# Side-chain swaps in a minibinder against a four helix bundle protein

A phenylalanine, the only aromatic residue in the binding site, marks the surface of the four helix bundle protein targeted here. Isoleucines and leucines lie nearby, along with polar and charged residues. All structures and binding effects described below are computed, not measured.

Target sequence: MYHSFENLEVWKKAYRLIIQIYSAFSSTKEYFIRDQILRSSLSIPSNIAEGAERNSKQEFIRFLHIAKGSCGELRTQLMIARDLKLMDNAEEFINQTIEISSMLHGLIKKIEASQNKTSKQ

Starting 66-residue minibinder: MSELARAIREFEAKGENPTEEEVIEAARRIVEAMEAGELTEEDKALIRKLLHKNPEVYNSIIRLMQ

Folding the sequences together gives this model.
Amino acid sequence: MYHSFENLEVWKKAYRLIIQIYSAFSSTKEYFIRDQILRSSLSIPSNIAEGAERNSKQEFIRFLHIAKGSCGELRTQLMIARDLKLMDNAEEFINQTIEISSMLHGLIKKIEASQNKTSKQ
Amino acid sequence: MSELARAIREFEAKGENPTEEEVIEAARRIVEAMEAGELTEEDKALIRKLLHKNPEVYNSIIRLMQ
């Protein structure tokens, strides 16, 4: 069976978030901070995709945890950007990182539940 | 001039190669002020300039907030 990360709602949300953040920084001169934020944002869908392509539930969970870590780093960077007035829409992006983190948590739990399933013969 | 602004200027006066301890202390003072909600517009401008020139302080801030 083909396993496409492109069908995962959390992957789609993470992908869309990158585009939105990139647009919010299009005229900035704070290149280092922008690049760090974009790097963190790119890491989320990249790790989701890598985990999904490994065709191992254990590996998928591992990469989803890495993606969740990147999501936390991105949220922190966005909070700094908000508090230092480096971008206008930071609060909306922060809320999206919270949603993505929750979706990653739920996906991990769903996979863990499928691993613990016992079938009786 | 705020205590934070003084601390930033003292950090910058130390030159190009701050020690790890100096980087962490600058980062800690910034995090403390952000969490306390004590940043003036002058403070924010000084912080933006400092972080632009000193990526290691920015990285330390991220680590402290995580």
């Amino acid at each position: 069976m083909y396993h496409s990360f492109e069908n995962l709602e959390v992957w789609k949300k993470a992908y869309r978030l990158i585009i939105q953040i990139y647009s919010a920084f299009s005229s900035t001169k704070e290149y280092f901070i922008r690049d760090q934020i974009l790097r963190s944002s790119l890491s989320i869908p990249s790790n989701i995709a890598e985990g999904a392509e490994r065709n191992s539930k254990q590996e998928f969970i591992r990469f989803l945890h890495i993606a969740k870590g990147s999501c936390g780093e991105l949220r922190t960077q966005l909070m700094i950007a908000r508090d230092l007035k480096l971008m206008d829409n930071a609060e909306e992006f922060i809320n999206q990182t919270i949603e993505i983190s929750s979706m990653l948590h739920g996906l991990i739990k769903k996979i863990e539940a499928s691993q613990n399933k016992t079938s009786k013969q | 001039m705020s205590e934070l602004a003084r601390a930033i200027r003292e950090f910058e006066a130390k030159g190009e190669n701050p020690t790890e301890e100096e980087v962490i202390e600058a980062a800690r003072r910034i995090v403390e002020a952000m969490e306390a909600g004590e940043l003036t517009e002058e403070d924010k401008a000084l912080i933006r300039k400092l972080l632009h020139k000193n990526p290691e302080v920015y990285n330390s801030i991220i680590r402290l907030m995580q």

Each design makes one swap in the incumbent, the best binder so far. A swap is carried forward only when its design becomes the new incumbent.

## E41W

Glu41, in the binder's third helix, forms a salt bridge with target Lys85. What happens with tryptophan there?

Result: The design is a poorer predicted binder, and it has no reliable placement on the target. Trading a charge pair for a bulky neutral ring is the likely cause.

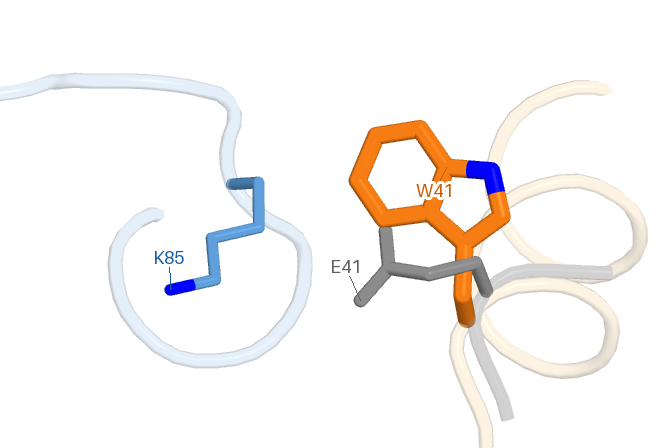
E41W beside target Lys85, with the old side chain gray, the new one orange and target residues blue. In every panel, a dashed line is a polar contact in that particular model; some don't hold up in repeat predictions, and the text doesn't count them.

## Y58N

Tyr58, in the binder's fourth helix, lies against target Phe32, Ile33, Gln36 and Ile80. How does asparagine compare?

Result: The modelled interaction gets weaker, and no dependable bound arrangement emerges. A small polar amide probably cannot cover the largely hydrophobic patch that the ring spans.

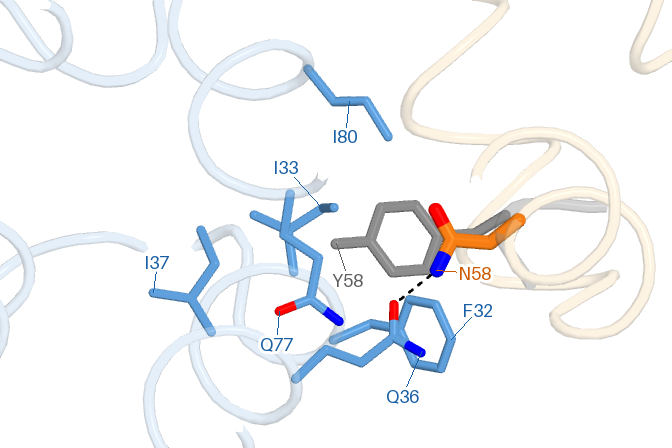
Y58N with target Phe32, Ile33, Gln36 and Ile80.

## L51I

Binder Leu51, in helix 3, only grazes target Ile33 and Leu84. What does its isomer isoleucine do?

Result: Predicted binding is about the same. Ile51 settles against target Ile33, while binder Tyr58 leaves target Phe32 and gains contacts with Leu86 and the Gln77 backbone. These shifts may offset each other.

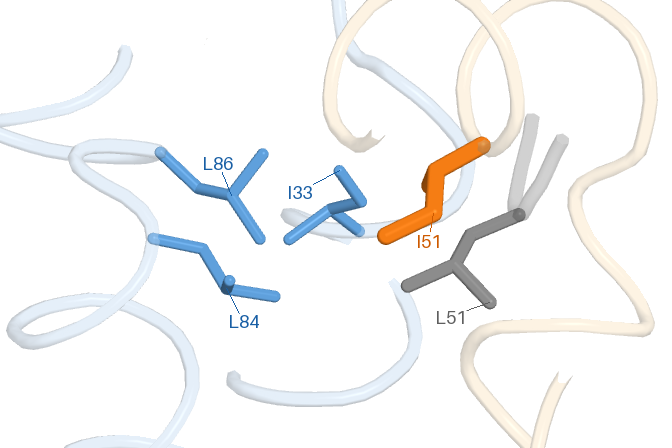
L51I with target Ile33, Leu84 and Leu86.

## I62V

Binder Ile62, in helix 4, rests on target Gln77 and Ile80. What follows from trimming it to valine?

Result: This is a far better predicted binder and becomes the incumbent. Val62 keeps both partners, and binder Asn59 now meets target Phe32. Removing one carbon may let the helix sit more snugly, though the contacts hardly explain so large a gain.

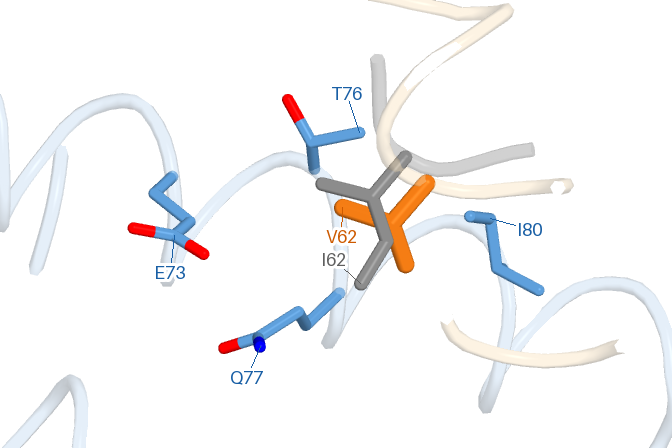
I62V with target Glu73, Thr76, Gln77 and Ile80.

## R48I

From helix 3, binder Arg48 hydrogen-bonds to the backbone of target Leu84 and touches Leu86. How does isoleucine fare?

Result: The swap is expected to hurt. Ile48 contacts target Glu30, Ile33 and Leu86, but its side chain cannot hydrogen-bond. The links from binder Glu41 to target Lys85 and from binder His52 to target Glu30 also break. Added packing apparently cannot repay these polar losses.

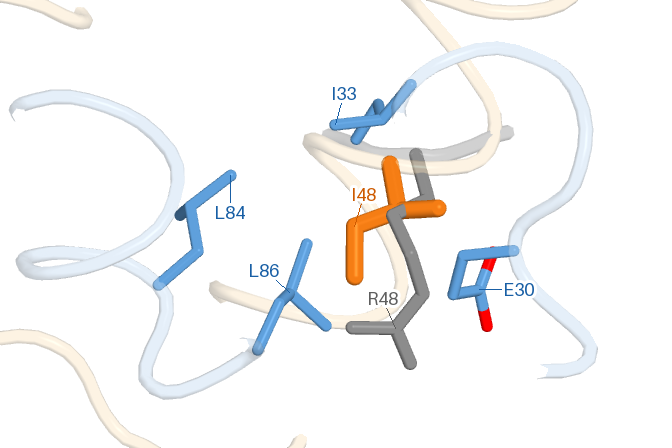
R48I with target Glu30, Ile33, Leu84 and Leu86, the old binder overlaid on the new pose.

## H52K

Binder His52, in helix 3, leans on target Glu30 and hydrogen-bonds to it. What if it becomes lysine?

Result: The modelled interaction gets weaker. Despite its positive charge, Lys52 does not pair with Glu30 and merely brushes target Phe32. The long, flexible chain probably lacks histidine's close fit.

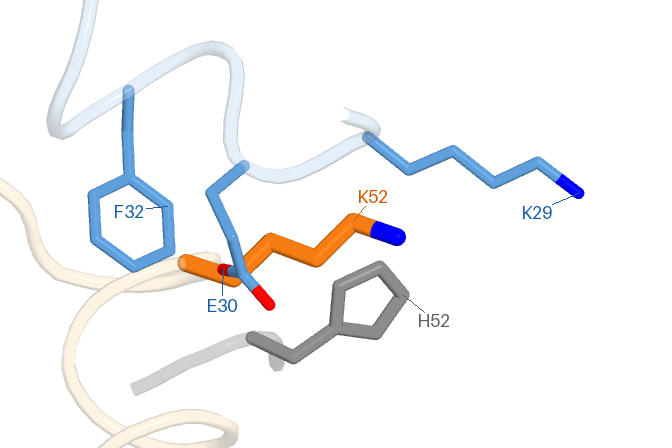
H52K with target Lys29, Glu30 and Phe32.

## N59K

Binder Asn59, in helix 4, touches target Phe32 and Gln36. What does lysine do here?

Result: Predicted binding hardly moves. Lys59 keeps the Phe32 contact, perhaps through its hydrocarbon stem, and gives up Gln36, which seems to matter little at this position.

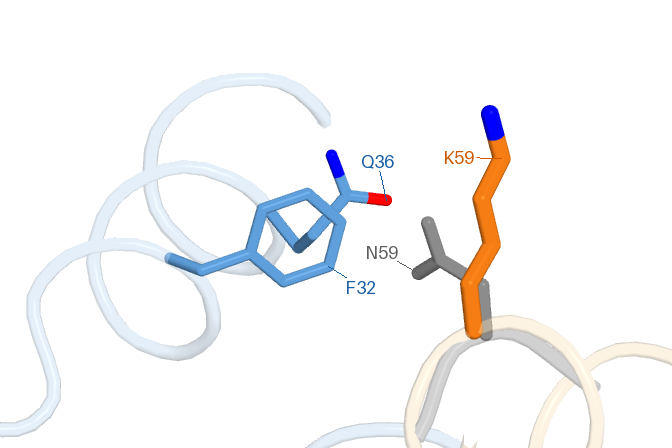
N59K with target Phe32 and Gln36.

## Q66R

Gln66, in the loop at the binder's C-terminus, lies against target Glu73 and Thr76. How does arginine compare?

Result: The modelled interaction is about as strong as the incumbent's. Arg66 keeps the Thr76 contact and forms a salt bridge with Glu73. Pulling water away from the two charges may cost as much as their pairing returns.

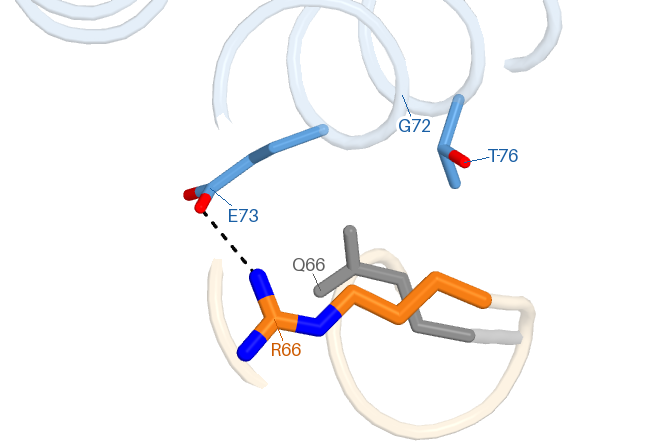
Q66R with target Gly72, Glu73 and Thr76.

## Q66A

What if binder Gln66, with its contacts to target Glu73 and Thr76, becomes alanine instead?

Result: The swap is expected to make little difference. Ala66 scarcely reaches Thr76, which suggests that glutamine's contacts bring little net benefit.

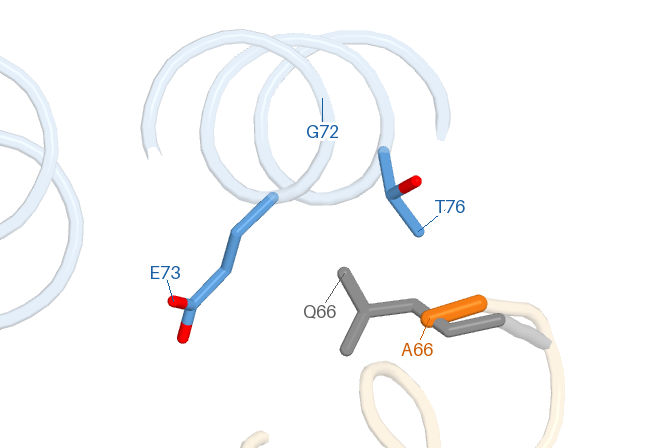
Q66A with target Gly72, Glu73 and Thr76.

## P55V

Binder Pro55, early in helix 4, sits against target Phe32. What does valine change?

Result: The design is a poorer predicted binder. Val55 still meets Phe32, but binder His52 loses its hydrogen bond to target Glu30, and binder Tyr58 loses target Ile33 and Ile80. Proline's rigid backbone may hold these neighbours in position.

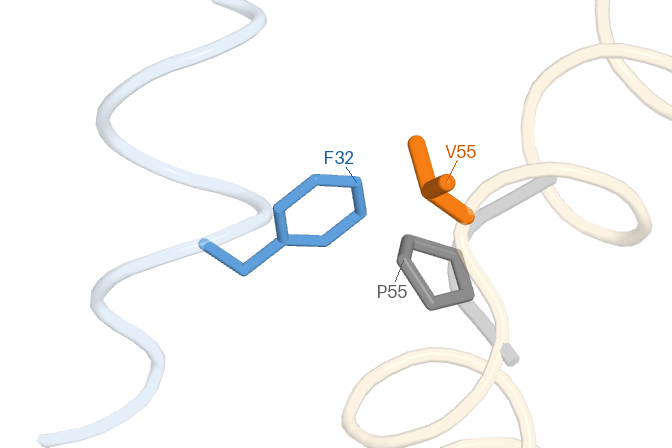
P55V with target Phe32, the old binder overlaid on the new pose.

## H52N

Binder His52 both presses on target Glu30 and hydrogen-bonds to it. How does asparagine fare in its place?

Result: Predicted binding stays roughly level. Asn52 keeps both interactions and also touches target Ile33. Its amide can donate a hydrogen bond much as histidine's ring does, which plausibly makes it an equal substitute.

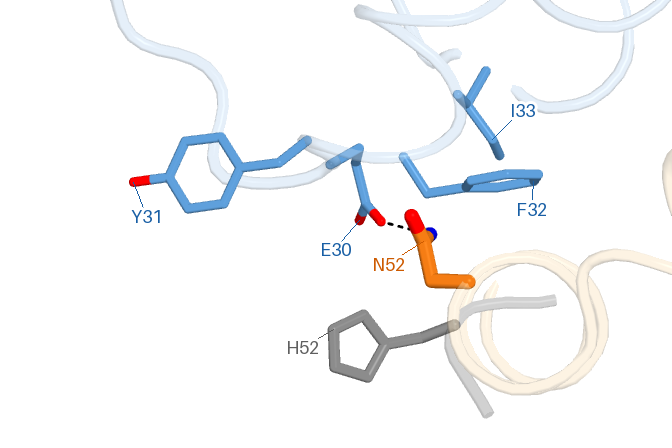
H52N with target Glu30, Tyr31, Phe32 and Ile33, the old binder overlaid on the new pose.

## I61W

Binder Ile61, in helix 4, contacts target Ile80. What happens with the larger tryptophan?

Result: The swap is expected to hurt. Trp61 reaches target Leu84 as well as Ile80, but binder His52 loses its hydrogen bond to target Glu30, and binder Asn59 leaves target Phe32. The big ring may nudge the binder out of its seat.

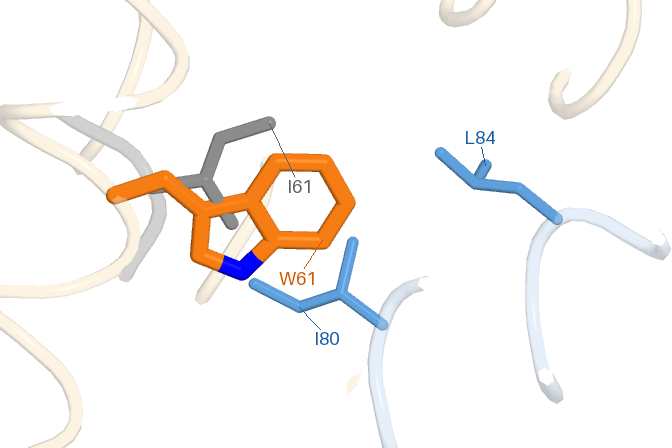
I61W with target Ile80 and Leu84.

## Q66M

Binder Gln66 still rests on target Glu73 and Thr76. What does methionine do there?

Result: The modelled interaction gets much stronger, and this design, I62V+Q66M, becomes the incumbent. Met66 touches the same two residues, so the contacts alone do not explain the gain. A long nonpolar chain may cover their carbon atoms without the cost of burying a polar tip, a combination that glutamine, arginine and alanine do not offer.

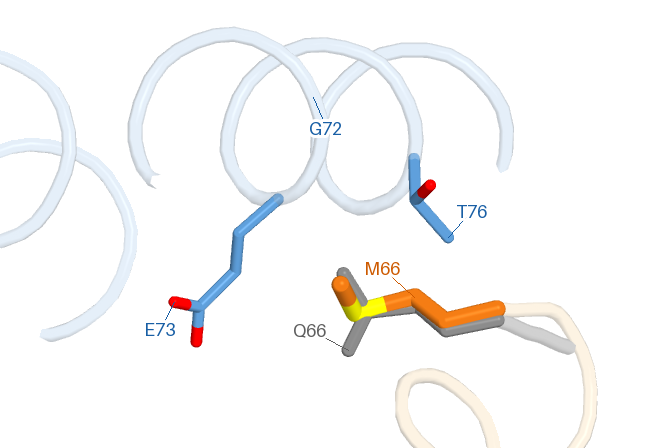
Q66M with target Gly72, Glu73 and Thr76.

## H52S

In the new incumbent, binder His52 remains nestled against target Glu30 and hydrogen-bonded to it. How does serine compare?

Result: The design is a poorer predicted binder. Ser52 keeps the hydrogen bond but loses the packing. Since histidine and asparagine supply both and lysine neither, the position appears to need the two together.

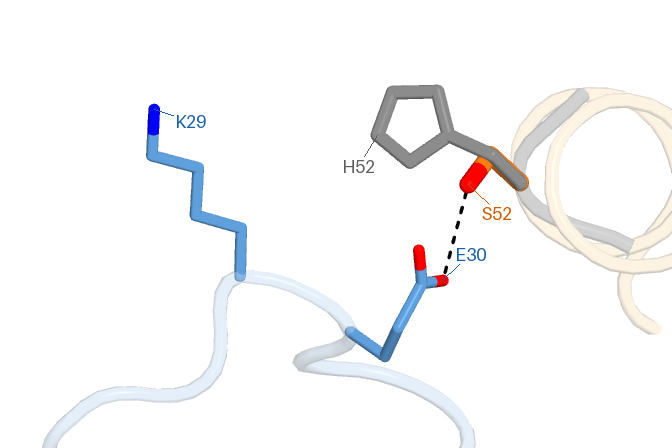
H52S with target Lys29 and Glu30.

## S60A

Binder Ser60, in helix 4, has no consistent contact with the target. What if it becomes alanine?

Result: Predicted binding is essentially unchanged. Ala60 finds no lasting partner either, and alanine's general preference for helices seems to add nothing here.

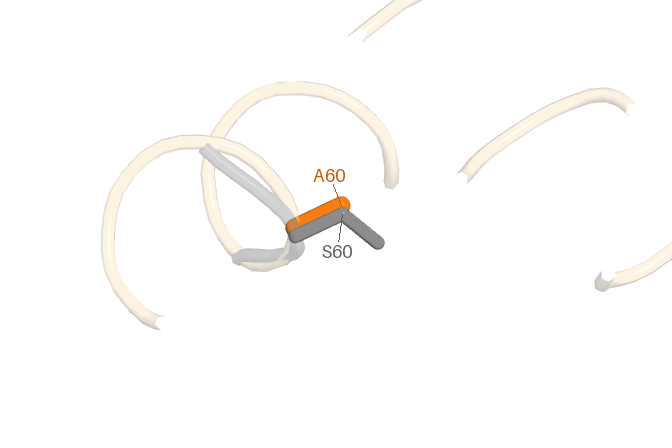
S60A, with no target residue near enough to be drawn.

## L51F

Binder Leu51 now lies against target Ile33. What follows from placing phenylalanine there?

Result: The modelled interaction gets weaker. Phe51 contacts target Phe32, Ile33, Ile80 and Leu84, but binder His52 lets go of target Glu30, which pairs with binder Arg48 instead. Binder Lys44 also loses its hydrogen bond to the backbone of target Asp83. The extra bulk probably disturbs the polar contacts around the hydrophobic patch.

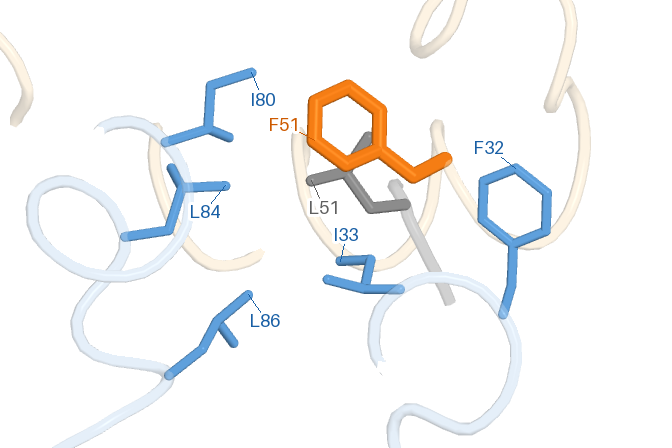
L51F with target Phe32, Ile33, Ile80, Leu84 and Leu86.

## I61T

Binder Ile61 sits on target Ile80. How does the smaller, more polar threonine fare?

Result: The swap is expected to be about neutral. Thr61 only skims Ile80, and nearby contacts reshuffle: binder Tyr58 gains target Phe32 and Gln36 but loses its hydrogen bond to the Gln77 backbone. Position 61 seems to tolerate shrinking better than growing.

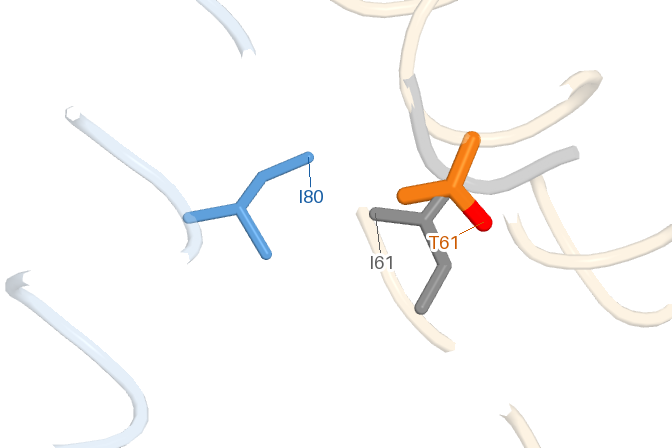
I61T with target Ile80.

## K44I

Binder Lys44, in helix 3, hydrogen-bonds to the backbone of target Asp83 and sits near the like-charged target Lys85. What does isoleucine change?

Result: Predicted binding remains much the same. Ile44 removes the charge repulsion and touches target Leu84, but the Asp83 bond goes, as does the bond from binder Arg48 to the Leu84 backbone. Gains and losses probably cancel.

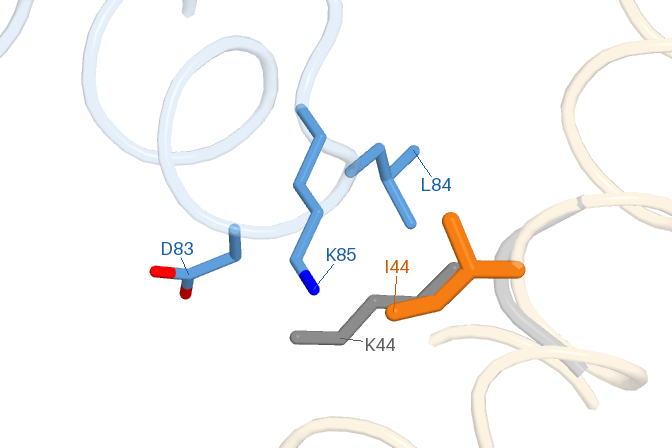
K44I with target Asp83, Leu84 and Lys85.

## The resulting design: I62V+Q66M

The best design carries I62V+Q66M. It is a far better predicted binder than the starting design, and its interface is modelled with confidence.

Final sequence: MSELARAIREFEAKGENPTEEEVIEAARRIVEAMEAGELTEEDKALIRKLLHKNPEVYNSIVRLMM

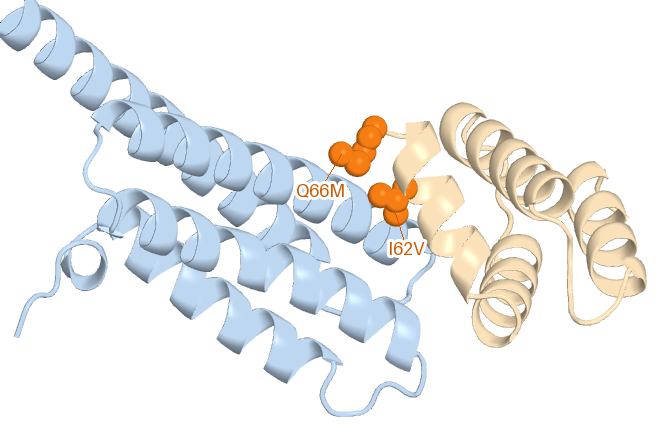
The whole final complex, with the target pale blue, the binder pale orange and the changed side chains, Val62 and Met66, as orange spheres.

## What does this target want from a binder?

The predictions favor a closely fitted hydrophobic centre. Binder Tyr58 lays a large ring across target Ile33, Ile80 and Leu86, binder Pro55 meets target Phe32, and leucine or isoleucine at 51 covers target Ile33. The large predicted gains come from a compact valine at 62, against target Thr76, Gln77 and Ile80, and a long nonpolar methionine at 66, against target Glu73 and Thr76.

Around that centre, they favor keeping the polar links: glutamate at 41 for target Lys85, arginine at 48 for the backbone of target Leu84, and histidine or asparagine at 52 to both touch and hydrogen-bond target Glu30. Binder positions 44, 59 and 60 tolerate the swaps tried, and 61 accepts threonine.

The predictions argue against large aromatics at 41, 51 and 61, a small polar residue at 58, isoleucine at 48, lysine or serine at 52, and valine at 55. On this target, extra hydrophobic contact is expected to hurt when it comes at the price of the hydrogen bond between binder position 52 and target Glu30.